# Mutational analysis of a minibinder against a carrier domain-containing protein

The surface that the binder covered on its target, a carrier domain-containing protein, combined several helices, a hydrophobic strand and the neighbouring loops. The binder, a 67-residue miniprotein, met this surface with its first and third helices.

Target sequence: MAVIDFARTSFPDDAAWHLQISGGLDSATMGSLLLLVNERNSATAGAFQKASKPGPVDRIVLSAVYADAARIMVEHALNQDDFTEDTDFPEGSLGATLLNLVEQLFPGQSITDIRLRRQQSPALFASDLQAAVKIFKV

Starting binder sequence: MKLTEKEQLELANAFVIEIQRAKKSGKVDKKKIGKFLEFAIKVLKENGNDQLAINSRLMWEIPVAPQ

The predicted pose of the binder on its target:
């Protein structure tokens, strides 16, 4: 189930969503992602219920969720030793999806350079990512 | 349309593959991909797979897919 009561899980009761990424970079993308929404967070649960025709508030909430999801995916990719632009990932794999995301968010930048920027200036990297996802530009 | 759990996963991942192929070709037909998204979401929800429906929308709405 995608919308659940976090009080019945091991997640913090007051977290609004949780994105878990599992499996290796060669695994199918859709089998590797688990986005859970806390039903007790009415703003988030309501926004996902109306995702095909969102109101203005729903769009803001969804923008925050998608920006955080993109951040979690980028962080996951950069933490994988076998994530490089030279790896030939299978079509439809998590690795191919993550590489495509990173290339779209940081066009023309090597994975090595992105990792260095993240290590050297974590706060600036967070702002760079926020700008790249165009948070709240709905 | 009734699908097995394996077929539901294959449908959702076919959408990911379509996005990846469109990006690689440089020719992204947003209307065609958007229609595929809505079809995939409808079928996945009819089969009770809200998780794959959410994941499919996530892949379209994150900057991985052209808007």
């Amino acid at each position: 189930m995608a919308v659940i009561d976090f009080a019945r899980t091991s997640f913090p009761d007051d977290a609004a969503w949780h994105l878990q990424i599992s499996g290796g970079l060669d695994s199918a993308t859709m089998g590797s992602l688990l986005l859970l929404v806390n039903e007790r967070n009415s703003a988030t649960a309501g926004a996902f219920q109306k995702a095909s025709k969102p109101g203005p508030v729903d769009r803001i909430v969804l923008s925050a969720v998608y920006a955080d999801a993109a951040r979690i995916m980028v962080e996951h990719a950069l933490n994988q030793d076998d994530f490089t632009e030279d790896t030939d990932f299978p079509e439809g794999s998590l690795g191919a999806t993550l590489l495509n995301l990173v290339e779209q968010l940081f066009p023309g930048q090597s994975i090595t350079d992105i990792r260095l920027r993240r290590q050297q200036s974590p706060a600036l990297f967070a702002s760079d990512l926020q700008a790249a996802v165009k948070i709240f530009k709905v | 349309m009734k699908l097995t759990e394996k077929e539901q996963l294959e449908l959702a991942n076919a959408f990911v593959i379509e996005i990846q192929r469109a990006k690689k070709s440089g020719k992204v037909d947003k209307k065609k991909i958007g229609k595929f998204l809505e079809f995939a979401i409808k079928v996945l929800k009819e089969n009770g797979n809200d998780q794959l429906a959410i994941n499919s929308r996530l892949m379209w709405e994150i900057p991985v897919a052209p808007q």

At the outset, binder helix 1 lay across target T29 and M30, the loop containing E91 and G92, and the helix bearing T97, N100 and Q104. Helix 3 also met target M30, and covered the L33–L35 strand, F48 and Y66. All structures and binding outcomes described here were computed, reflecting the predicted quality of the interface without any experimental support. Each variant was made from the best design at that point, termed the parent sequence, which was replaced only when a variant improved on it.

1. The L9V variant was predicted to bind more weakly than the starting design. In helix 1, L9 had rested against target M30, whereas valine made no consistent contact with the target. The shorter side chain probably could not reach the methionine, and leucine was kept.

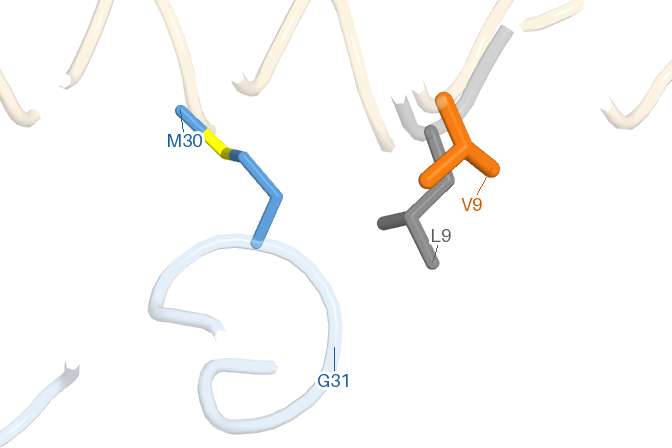
Binder mutation L9V beside target M30 and G31, with the old side chain in gray, the new one in orange and target residues in blue. Throughout, dashed lines are the polar contacts of just the one model drawn; the description keeps to bonds found in a majority of the models.

2. A65T left predicted binding essentially unchanged. Near the end of helix 3, alanine and threonine alike only grazed target Q104, suggesting that the added hydroxyl had little to engage at this peripheral site. The mutation was not retained.

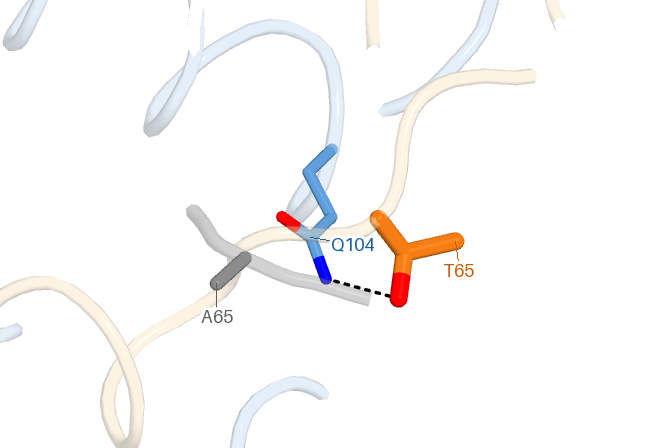
A65T near target Q104, with the old binder superimposed on the new pose.

3. Q51L was expected to have little effect on affinity. Leucine preserved the contacts of this helix 3 position with target A2 and L34, but could not reproduce the glutamine's hydrogen bond to the L35 backbone. Binder N55 also lost its bond to the strand, while binder Q20 gained contacts with target S93 and A96. These changes may have offset one another, and Q51 remained.

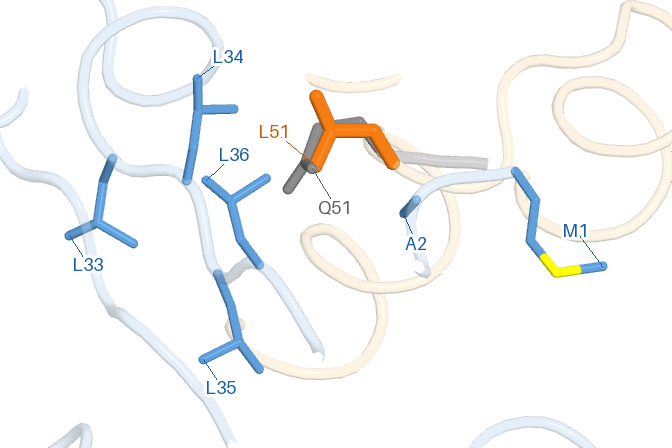
Q51L with target M1, A2 and L33–L36.

4. R21W was predicted to impair binding. The helix 1 arginine had lain against target E91 and formed a salt bridge with it, whereas tryptophan offered only a hydrogen bond. Binder Q20 also lost its bond to the target G92 backbone. A neutral indole was apparently a poor substitute for a positive charge beside this acidic residue, and arginine stayed.

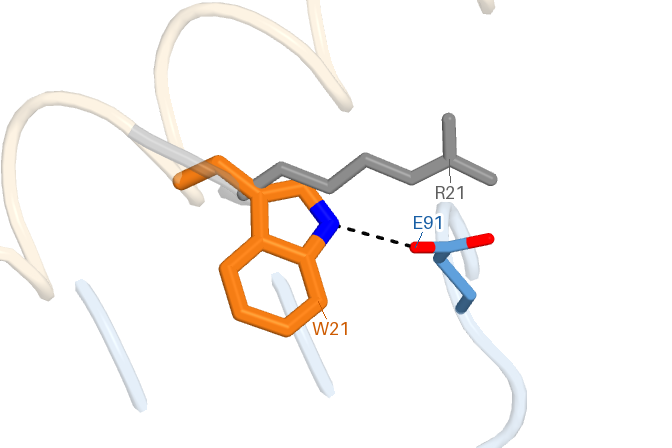
R21W beside target E91.

5. The Q20K variant was predicted to bind more weakly. From helix 1, Q20 had hydrogen-bonded to target T97 and the backbone of G92. The lysine variant could not be placed reliably on the target, so its contacts were unknown. An amide can both donate and accept hydrogen bonds while lysine only donates, which may explain the preference for glutamine.

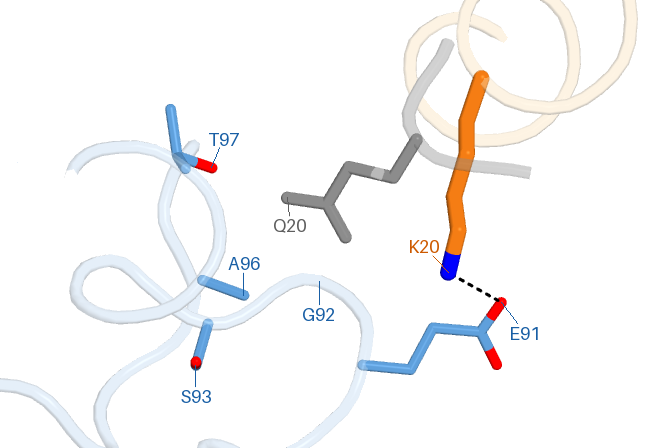
Q20K with target E91, G92, S93, A96 and T97.

6. N13Q was predicted to improve binding. Like asparagine, glutamine at this helix 1 position lay against target M30 and hydrogen-bonded to the backbone of T29 and M30. It additionally reached A28 and bonded to the backbone of G92. The extra methylene seemingly let the amide bridge separate segments of the target, and N13Q entered the parent sequence.

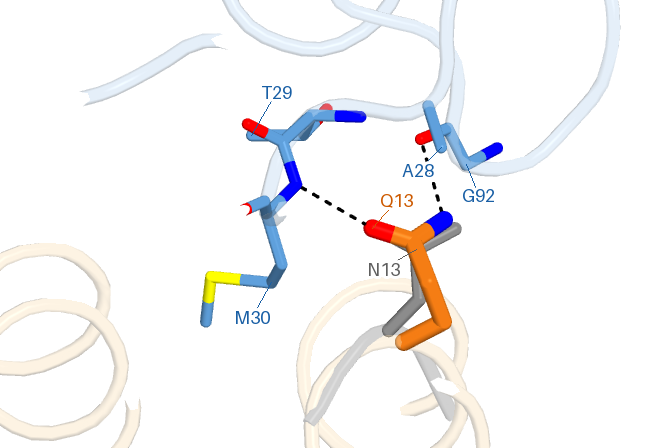
N13Q among target A28, T29, M30 and G92.

7. A12F was expected to reduce affinity sharply. The alanine methyl group in helix 1 had sat against target M30, and no dependable bound arrangement emerged with phenylalanine. The ring was plausibly too large for such a close approach, although no clash could be established. Alanine was kept.

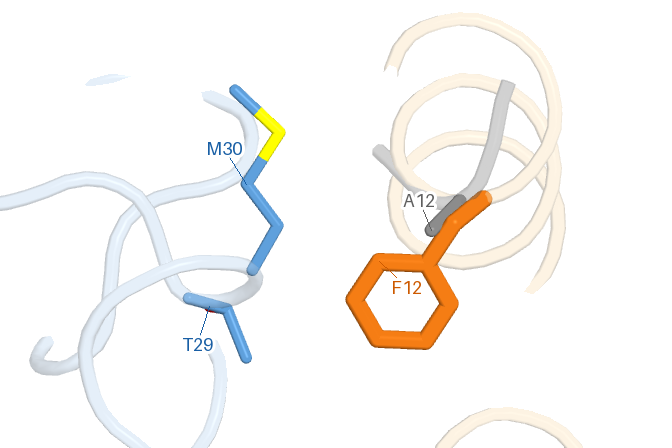
A12F beside target T29 and M30.

8. The S56F variant was predicted to bind far more weakly. Either residue at this helix 3 position made only marginal contact with target M30, but the surroundings shifted. Despite some gains elsewhere, binder L52 and N55 no longer rested on M30, and binder I17 lost contact with target G92. The ring may have disturbed how the helices sat around the methionine, and the variant was discarded.

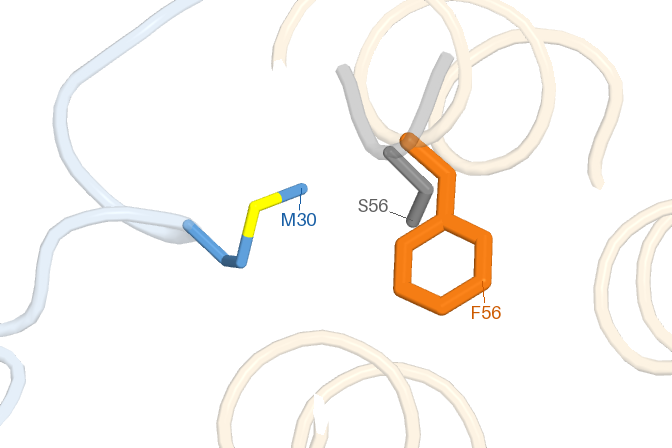
S56F near target M30.

9. R57A was predicted to impair binding. In helix 3, R57 had leaned on target A51 and hydrogen-bonded to S52, whereas alanine merely brushed Y66. Truncation probably removed the reach and polar group needed to engage this loop, and the parent sequence stood.

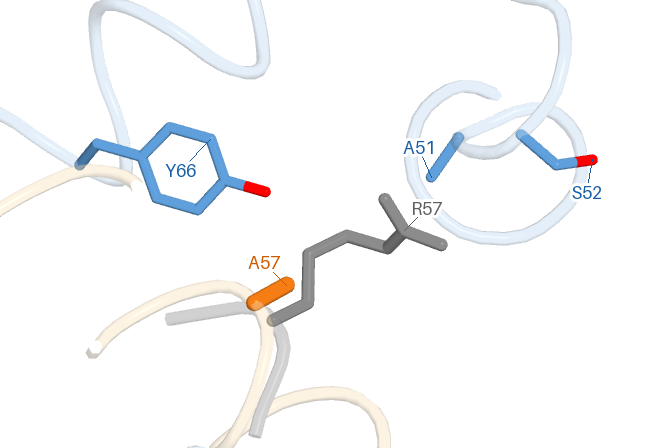
R57A with target A51, S52 and Y66.

10. Q51K was expected to reduce affinity. Lysine still contacted target L34 but lacked the hydrogen bond to the L35 backbone. Because leucine had given up that bond without a net penalty, its loss was an incomplete explanation. A charge beside the hydrophobic strand may have been less acceptable than a neutral side chain. Glutamine again remained.

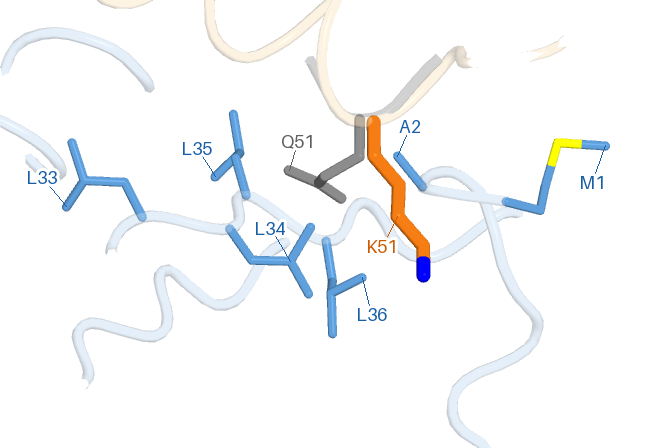
Q51K with target M1, A2 and L33–L36.

11. The I17Y variant was predicted to bind about as tightly as the parent sequence. Tyrosine in helix 1 covered target E91 and G92, as isoleucine had, while contacts elsewhere were both gained and lost. The site appeared to have room for a ring without benefiting from it, and the mutation was not carried forward.

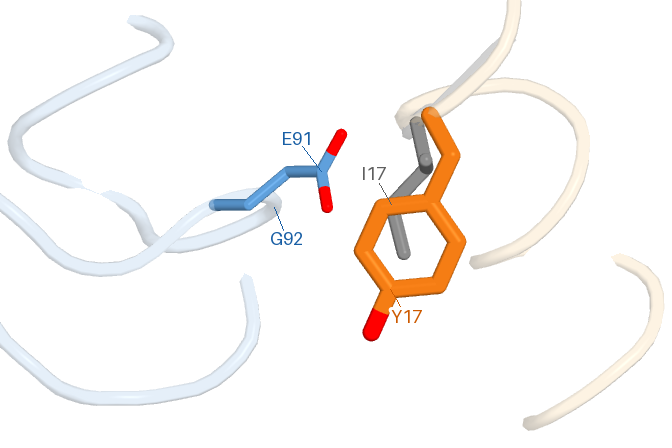
I17Y beside target E91 and G92.

12. K23L was expected to enhance affinity. Late in helix 1, lysine had hydrogen-bonded to target Q104, while leucine instead settled against both N100 and Q104. Binder Q20 gained contacts with target G92, S93 and A96, although binder P63 drew away from Q104, L105 and V133. A compact nonpolar side chain can cover the aliphatic portions of polar residues, and this or the closer seating of Q20 may have outweighed the losses. K23L joined N13Q in the parent sequence.

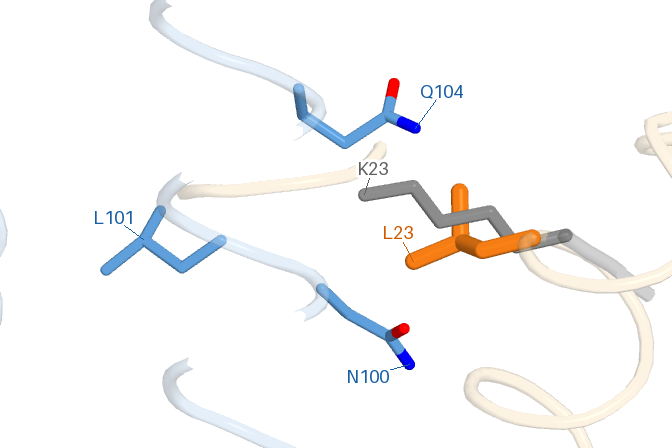
K23L with target N100, L101 and Q104.

13. S56F, introduced this time into the parent sequence carrying L23, was predicted to impair binding severely. Phenylalanine, like serine, scarcely reached target M30. Here the losses fell in helix 1: binder Q13 gave up its bond to the target T29 backbone and its close fit against M30, and binder Q20 left target A96. This again suggested an indirect disruption, and serine was kept.

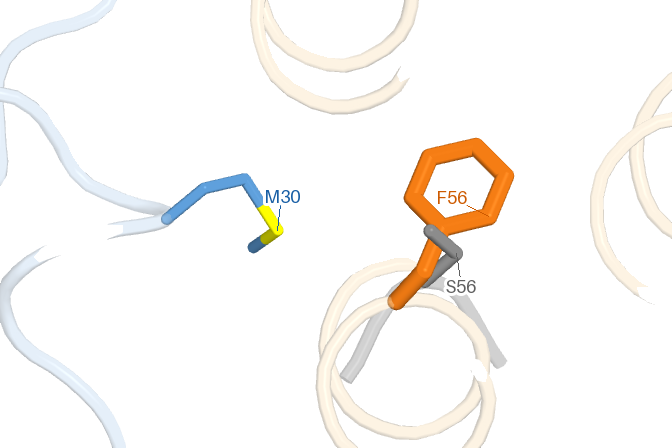
S56F and target M30.

14. The P63F variant was predicted to bind far more tightly. Proline in helix 3 had only skimmed target L101 and Q104, whereas phenylalanine lay against T97, N100 and L101. New hydrogen bonds linked the binder I62 backbone to target Q104 and binder N55 to the target M30 backbone, although binder Q20 and L23 shed some contacts. The ring probably covered a partly hydrophobic patch that proline had left open, and removing proline may also have relaxed the local backbone. P63F was added to the parent sequence.

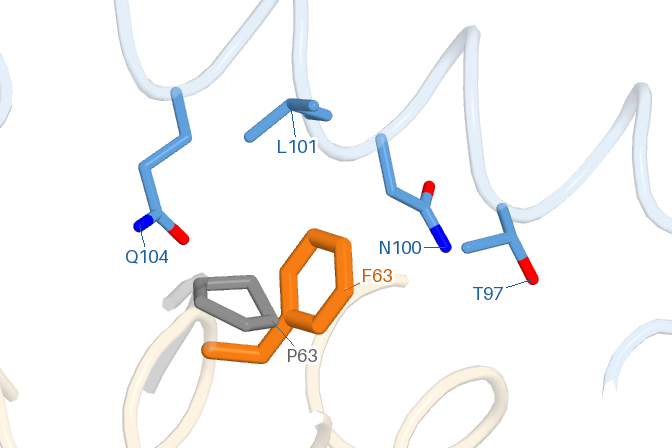
P63F with target T97, N100, L101 and Q104.

15. S56K was expected to reduce affinity greatly. Lysine, like serine, had only glancing contact with target M30, and binder N55 lost its bond to the M30 backbone. That modest change did not explain the size of the effect. Together with the phenylalanine variants, it suggested that position 56 tolerated large side chains poorly, whether aromatic or charged. Serine remained.

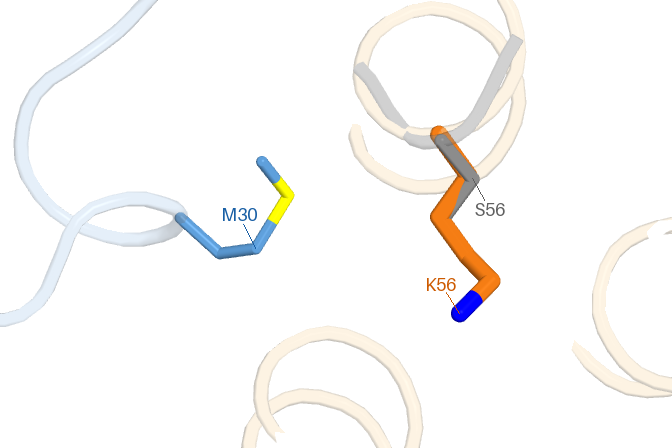
S56K near target M30.

16. M59S was predicted to impair binding. The helix 3 methionine had nestled against target M30, which serine hardly reached, and binder Q51 lost its bond to the target L35 backbone. A short polar side chain probably left the target methionine less well covered, and M59 was retained.

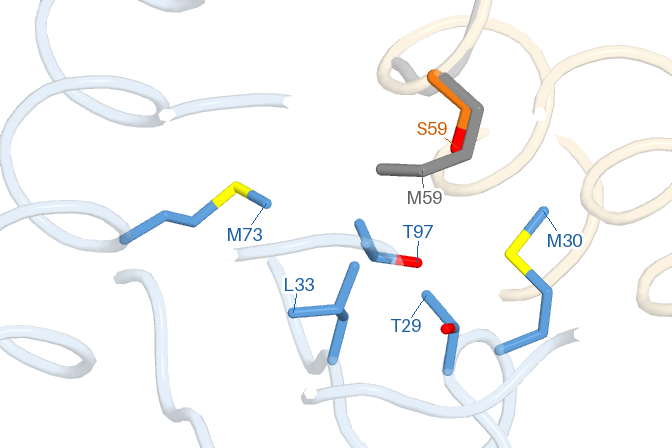
M59S with target T29, M30, L33, M73 and T97.

The best design overall was N13Q+K23L+P63F. It was predicted to bind far more tightly than the starting design, and its interface was modelled with confidence.

Final binder sequence: MKLTEKEQLELAQAFVIEIQRALKSGKVDKKKIGKFLEFAIKVLKENGNDQLAINSRLMWEIFVAPQ

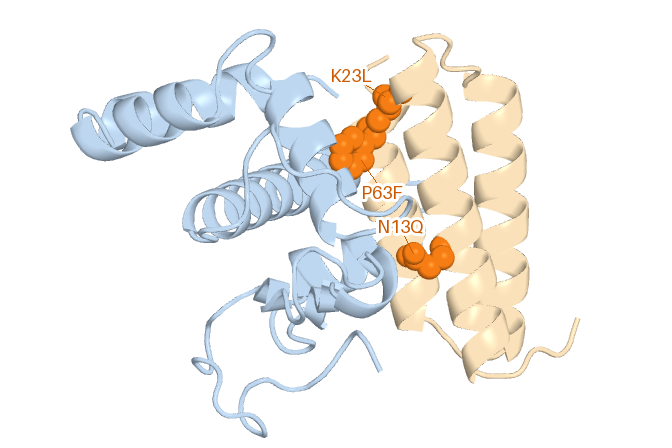
The final complex, with the target in pale blue, the binder in pale orange and the side chains of N13Q+K23L+P63F as orange spheres.

Taken together, the predictions favoured a binder that surrounded target M30 with closely fitted nonpolar side chains: leucine at position 9, a small alanine at 12 and methionine at 59. Binder V16, L52 and N55 also lined this site but were not varied. Along the target helix spanning T97 to Q104, the predictions favoured hydrophobic coverage from leucine at 23 and especially phenylalanine at 63. The preferred polar anchors were glutamines at 13 and 20, whose amides reached the target backbone, and arginines at 21 and 57, facing target E91 and the A51–S52 loop respectively.

Binder positions 17, 51 and 65 each tolerated the uncharged replacement tried. The predictions disfavoured large side chains at 12 and 56 most strongly, and also weighed against shortening residues 9, 57 or 59, placing lysine at 20 or 51, and exchanging the positive charge at 21 for an aromatic ring.